# A minibinder against an actin-like protein from Peronospora destructor

The binder covers a helix, a neighbouring strand and nearby loops on an actin-like protein from Peronospora destructor, whose sequence here may be a single domain. The binder has 63 residues, with three strands and a helix. All structures and binding changes come from a computer model's assessment of predicted interfaces, not from measurement.

Target sequence: MKVVALDAGGATLKASVVASGVSPTVSILANHVASLSAHPSVMYMGRKLQELERQRAKLRYLRPVQRGYCVNWNVESELWTYVMSDELLKVKDPTEYSLVVTAPLLAPDSRE

Starting binder: MLRILNAQRKVYKGKHYYQVATRFPDDIRIRVVFIPVGKDERYSREELLAKAKRRVEEVLRSQ

Each trial is compared with the reference, the best design so far, which is initially the starting binder. Swaps are always in the binder, and the target's residues are labelled as such.

Trial 1. p.Gln8Arg + p.Tyr17Lys + p.Ala21Trp + p.Val32Phe. Gln8 hydrogen-bonds to target Asn74 and Ser77, and Tyr17 touches target Pro94. Ala21 lies against target Trp73 and Trp80, and Val32 against target Trp80 and Leu99. The modelled interaction gets much weaker. The binder sits differently, Arg8 and Trp21 find no steady partner, and the backbone bond at position 32 moves from target Leu99 to Val101. Crowding near the tryptophans is plausible, but no swap is isolated.

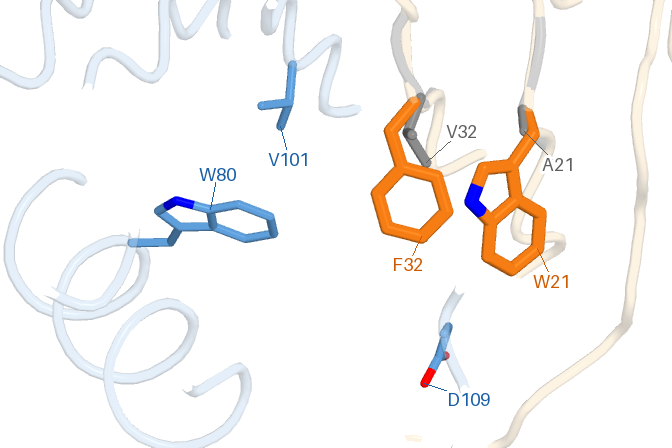
p.Val32Phe and p.Ala21Trp near target Trp80 and Val101, with the old binder overlaid on the new pose (old side chains gray, new ones orange, target residues blue). Only one of the repeated predictions is pictured each time, with dashes for its possible hydrogen bonds; only those that persist from model to model count as bonds in the text.

Trial 2. p.Ile30Val. Ile30, on the third strand, pairs its backbone with target Val101 and touches target Leu106. The modelled interaction is essentially unchanged. Valine keeps both contacts, so the extra methyl group seems dispensable.

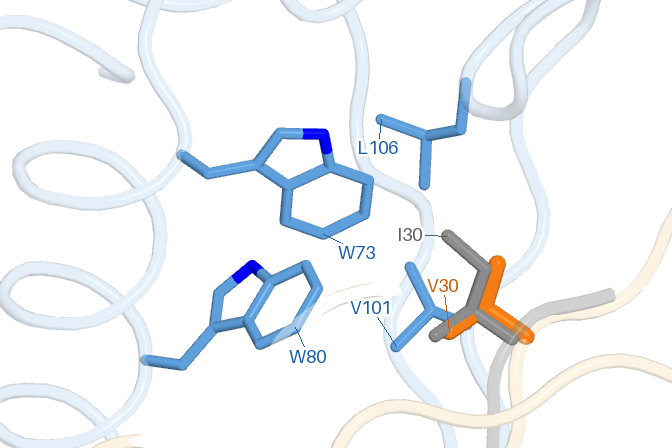
p.Ile30Val with target Trp73, Trp80, Val101 and Leu106.

Trial 3. p.Tyr17Asp + p.Arg23Trp + p.Arg29Asn + p.Phe34Met. Tyr17 touches target Pro94, Arg23 has no steady partner, and Arg29 lies on target Val100 and Thr102. Phe34 nestles among target Met84, Pro94, Thr95, Tyr97 and Leu99. The predicted interaction becomes far weaker. The binder cannot be placed reliably, so contacts offer no explanation.

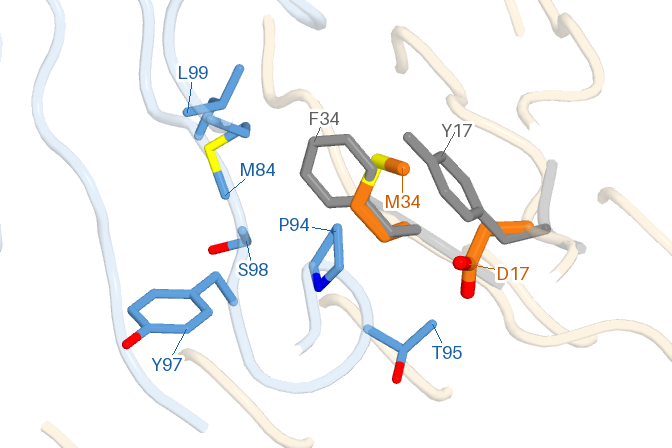
p.Phe34Met and p.Tyr17Asp overlaid on the earlier pose, near target Met84, Pro94 and Leu99.

Trial 4. p.Lys10Tyr + p.Lys13Ala + p.Tyr17Trp + p.Val32Ala. Lys10 and Lys13 form salt bridges with target Glu78 and Asp86, respectively. Tyr17 meets target Pro94, and Val32 target Trp80 and Leu99. The modelled interaction holds about level. Both bridges go, but Tyr10 packs and hydrogen-bonds along target Ser77 and Glu78, Trp17 adds target Thr81, and Ala32 keeps valine's partners. Gains may offset losses.

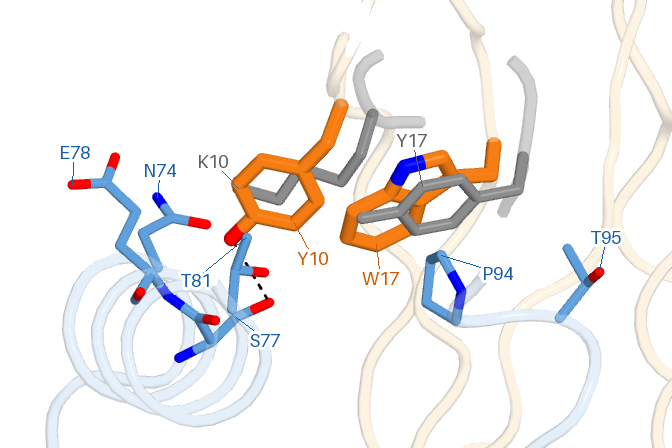
p.Lys10Tyr and p.Tyr17Trp with target Ser77, Glu78, Thr81 and Pro94.

Trial 5. p.Lys13Arg + p.Val32Arg + p.Glu58Asn + p.Val59Ile. Lys13 pairs with target Asp86, and Val32 rests on target Trp80 and Leu99. In the binder's helix, Glu58 grazes target Met1 and Val59 packs against it. The modelled interaction weakens sharply. Yet Arg13 keeps its salt bridge, Arg32 gains one to target Glu76, and Ile59 reaches target Ser98. A long, charged side chain at the nonpolar position 32 may cost more than its bridge repays, though the other swaps could contribute.

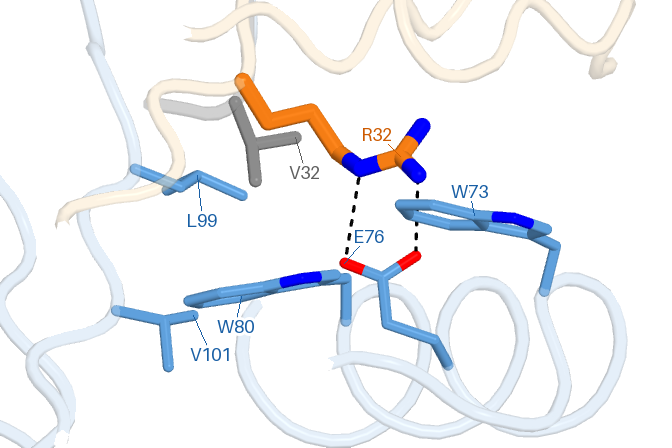
p.Val32Arg with target Glu76, Trp80 and Leu99.

Trial 6. p.Val32Leu. Val32 packs against target Trp80 and Leu99 and pairs with the latter's backbone. The modelled interaction gets weaker. Leucine keeps these contacts, but binder Ala21 loses target Trp80 and binder Tyr12 loses target Ser85. The larger side chain probably nudges the sheet away from the target's helix, which would fit the results with alanine, phenylalanine and arginine.

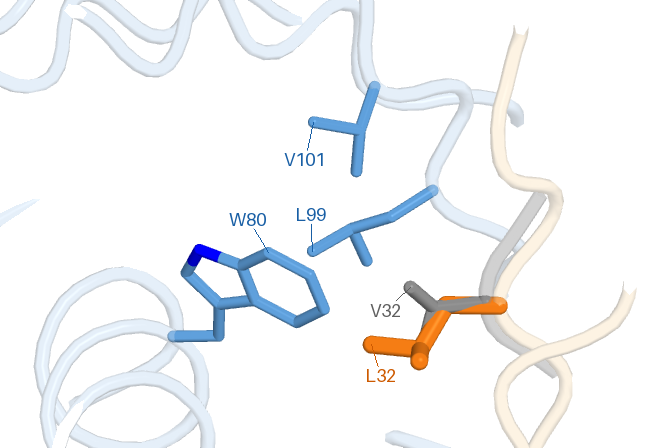
p.Val32Leu with target Trp80, Leu99 and Val101.

Trial 7. p.Ser62Glu. Ser62, near the end of the binder's helix, only brushes target Met1. Predicted binding stays about the same. Glutamate hydrogen-bonds to that residue's backbone, but a bond between chain ends, probably exposed to water, may be worth little.

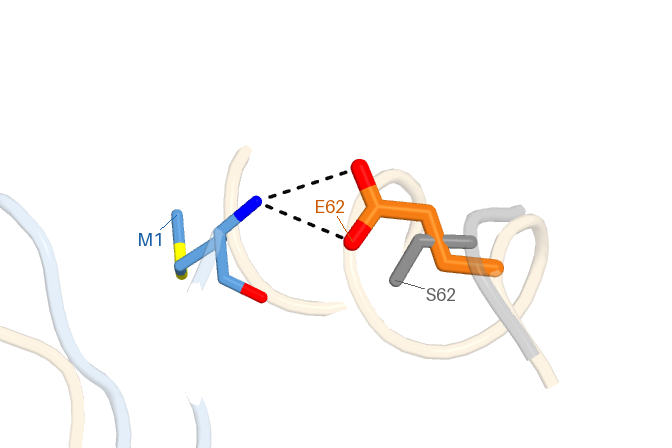
p.Ser62Glu beside target Met1.

Trial 8. p.Arg29Ala. Arg29 extends from a loop across target Val100 and Thr102. The modelled interaction hardly moves. Alanine only skims the target's strand, suggesting that arginine's packing contributes little.

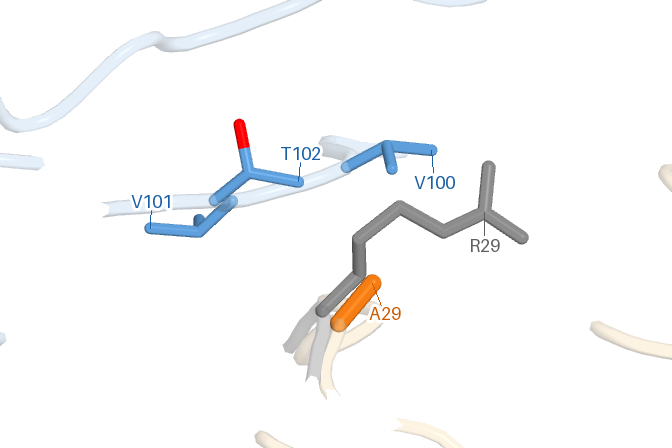
p.Arg29Ala with target Val100, Val101 and Thr102.

Trial 9. p.Val33Ile. Val33, on the third strand, has only glancing contact with target Ser98. The computed interaction shows no real change. Isoleucine stays just as peripheral, probably because neighbouring strand residues point to opposite faces and this one faces away from target Trp80.

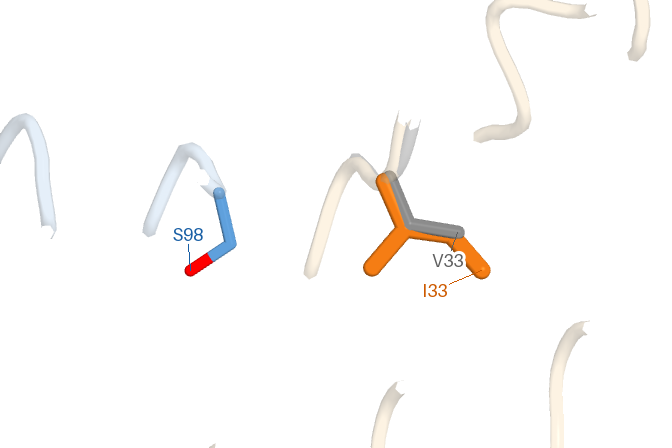
p.Val33Ile near target Ser98.

Trial 10. p.Arg31Ile. Arg31, on the same strand, grazes target Leu99 and Val100. The modelled interaction remains comparable. Isoleucine only brushes target Leu99, so the charge appears unnecessary. Elsewhere, binder Gln19 loses some hydrogen bonds while binder Tyr17 and Phe34 gain packing.

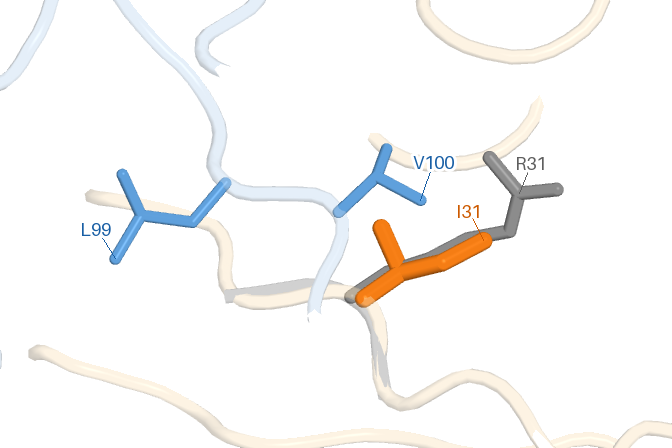
p.Arg31Ile with target Leu99 and Val100.

Trial 11. p.Ile35Leu. Ile35 sits at the fringe of the interface by target Thr95. The predicted interaction is much as before. Leucine has no steady partner, consistent with a position that contributes little.

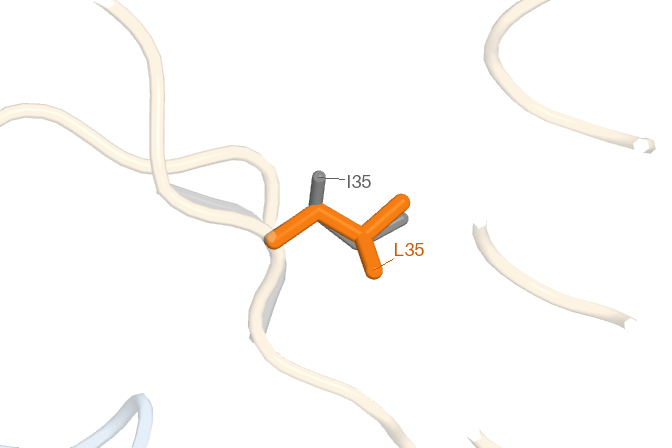
p.Ile35Leu, with no target residue close enough to draw.

Trial 12. p.Leu5Val + p.Gln19Ile + p.Ile30Val + p.Phe34Pro. Leu5 touches target Trp73, and Gln19 hydrogen-bonds to target Ser77 and Thr81 while lying on target Trp80. Ile30 meets target Val101 and Leu106, and Phe34 the patch around target Pro94. The modelled interaction weakens. Ile19 keeps only target Trp80, Pro34 trades the patch for that same ring, and binder Ala21 and Val32 lose touch with it. Proline lacks a backbone NH and may distort the strand, but its effect is not isolated.

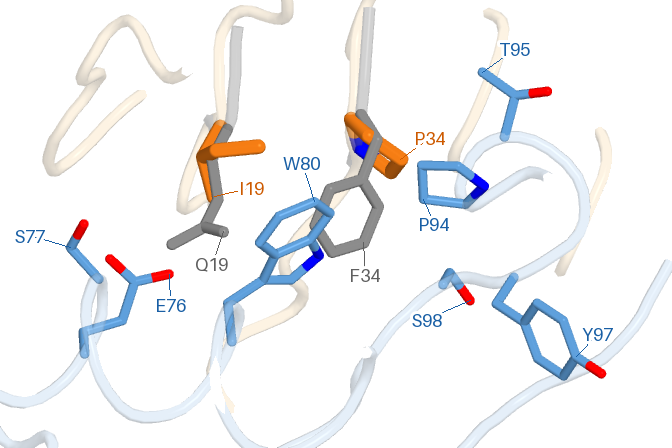
p.Phe34Pro and p.Gln19Ile with target Ser77, Trp80 and Pro94.

Trial 13. p.Phe34Leu. Phe34 contacts target Met84, Pro94, Thr95, Tyr97 and Leu99. The modelled interaction is neither clearly stronger nor weaker. Leucine retains only target Met84 and Pro94, while binder Tyr17 picks up target Thr95. The aromatic ring seems less important than its reach suggests.

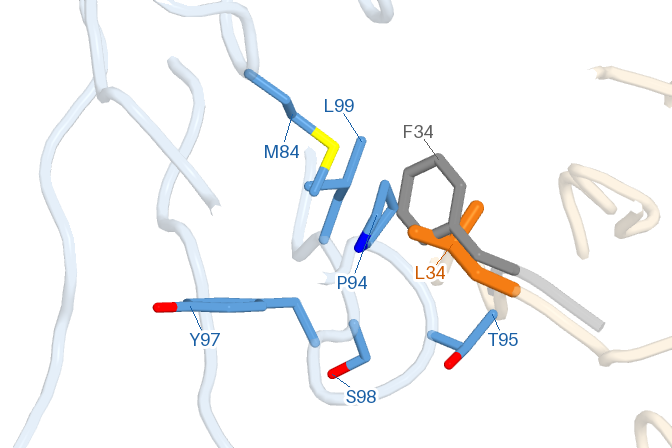
p.Phe34Leu with target Met84, Pro94, Thr95 and Leu99.

Trial 14. p.Phe34Asn. Phe34 covers that same largely nonpolar patch, from target Met84 to Leu99. Predicted binding again stays level. Asparagine packs against target Pro94 and Thr95 and hydrogen-bonds to the proline's backbone, perhaps compensating for the lost ring.

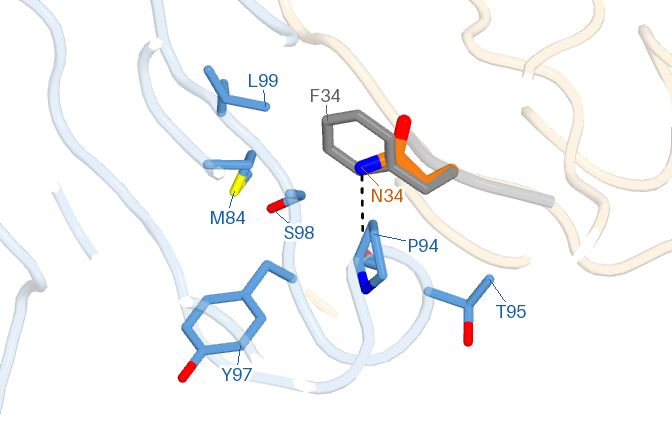
p.Phe34Asn with target Met84, Pro94 and Thr95.

Trial 15. p.Gln19Met. Gln19, on the second strand, hydrogen-bonds to target Ser77 and Thr81 and touches target Trp80. The modelled interaction gets stronger, and this design becomes the reference. Methionine gives up the hydrogen bonds and packs on target Ser77 and Trp80, while binder Tyr12 gains contact with target Thr81 and Met84. A flexible nonpolar chain probably suits the tryptophan's surroundings better than an amide that must shed water. Isoleucine in trial 12 is branched and comes with other swaps, so nonpolarity alone may not suffice.

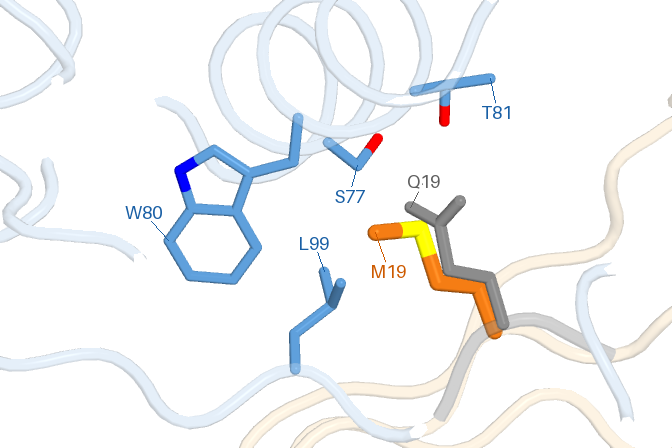
p.Gln19Met with target Ser77, Trp80, Thr81 and Leu99.

Trial 16. p.Asn6Phe + p.Ile30Met + p.Arg31Ile + p.Arg55Lys, on the Met19 reference. Asn6 touches target Trp73, Ile30 pairs with target Val101, and Arg31 skims target Leu99 and Val100. Arg55 contacts target Met1 and Thr95. The modelled interaction strengthens, and all four swaps are carried forward. Phe6 lies against target Trp73, and Met30 reaches target Trp73 and Trp80 while keeping its backbone bond. Ile31 stays peripheral, and Lys55 keeps the hydrogen bond to target Thr95. Fuller nonpolar cover of the tryptophans is a likely reason, though no single swap can be credited.

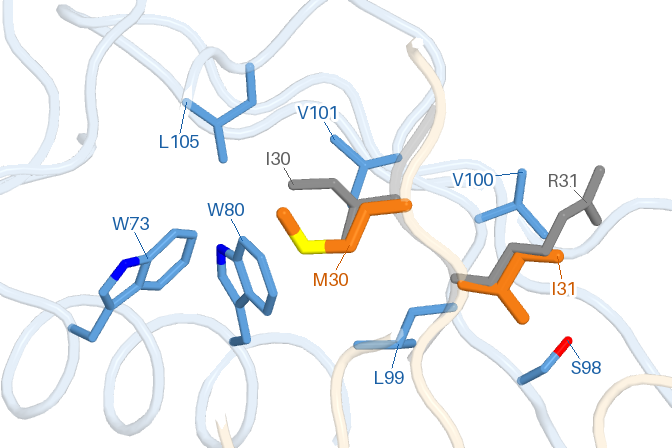
p.Ile30Met and p.Arg31Ile with target Trp73, Trp80, Leu99 and Val101.

The best design overall carries p.Asn6Phe + p.Gln19Met + p.Ile30Met + p.Arg31Ile + p.Arg55Lys. Its modelled interaction is much stronger than the starting binder's, and its interface is predicted with confidence.

Final binder: MLRILFAQRKVYKGKHYYMVATRFPDDIRMIVVFIPVGKDERYSREELLAKAKRKVEEVLRSQ

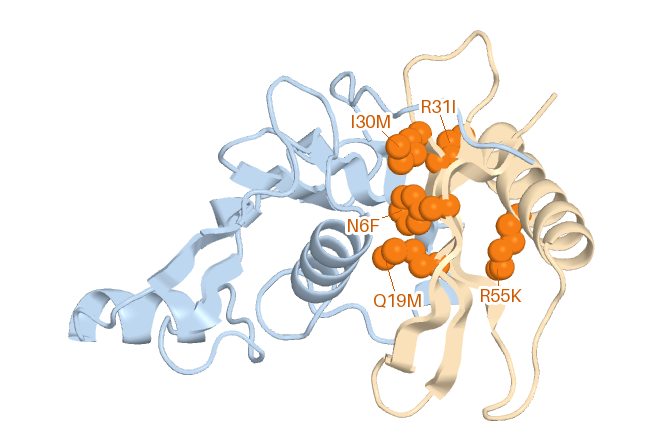
The final complex, with the target pale blue, the binder pale orange and the side chains that differ from the start as orange spheres.

The predictions favor a binder that pairs its backbone with target Leu99 and Val101, through positions 32 and 30, and covers target Trp73 and Trp80 with nonpolar side chains. Methionine at binder position 19 has the most direct support, while Phe6 and Met30 are supported only as part of a group. Position 32 is best kept small, with valine or possibly alanine.

Around this centre, the best design keeps binder Gln8 and Lys10 as polar partners for the target's helix, Lys13 against target Asp86, and Tyr12 and Tyr17 by target Pro94, although none is tested alone. Binder position 34 accepts phenylalanine, leucine or asparagine, and the single swaps tried at 29, 31, 33, 35 and 62 make little predicted difference. The predictions argue against bulk at position 32 and, less certainly, against charge there, a large ring at 21 or proline at 34.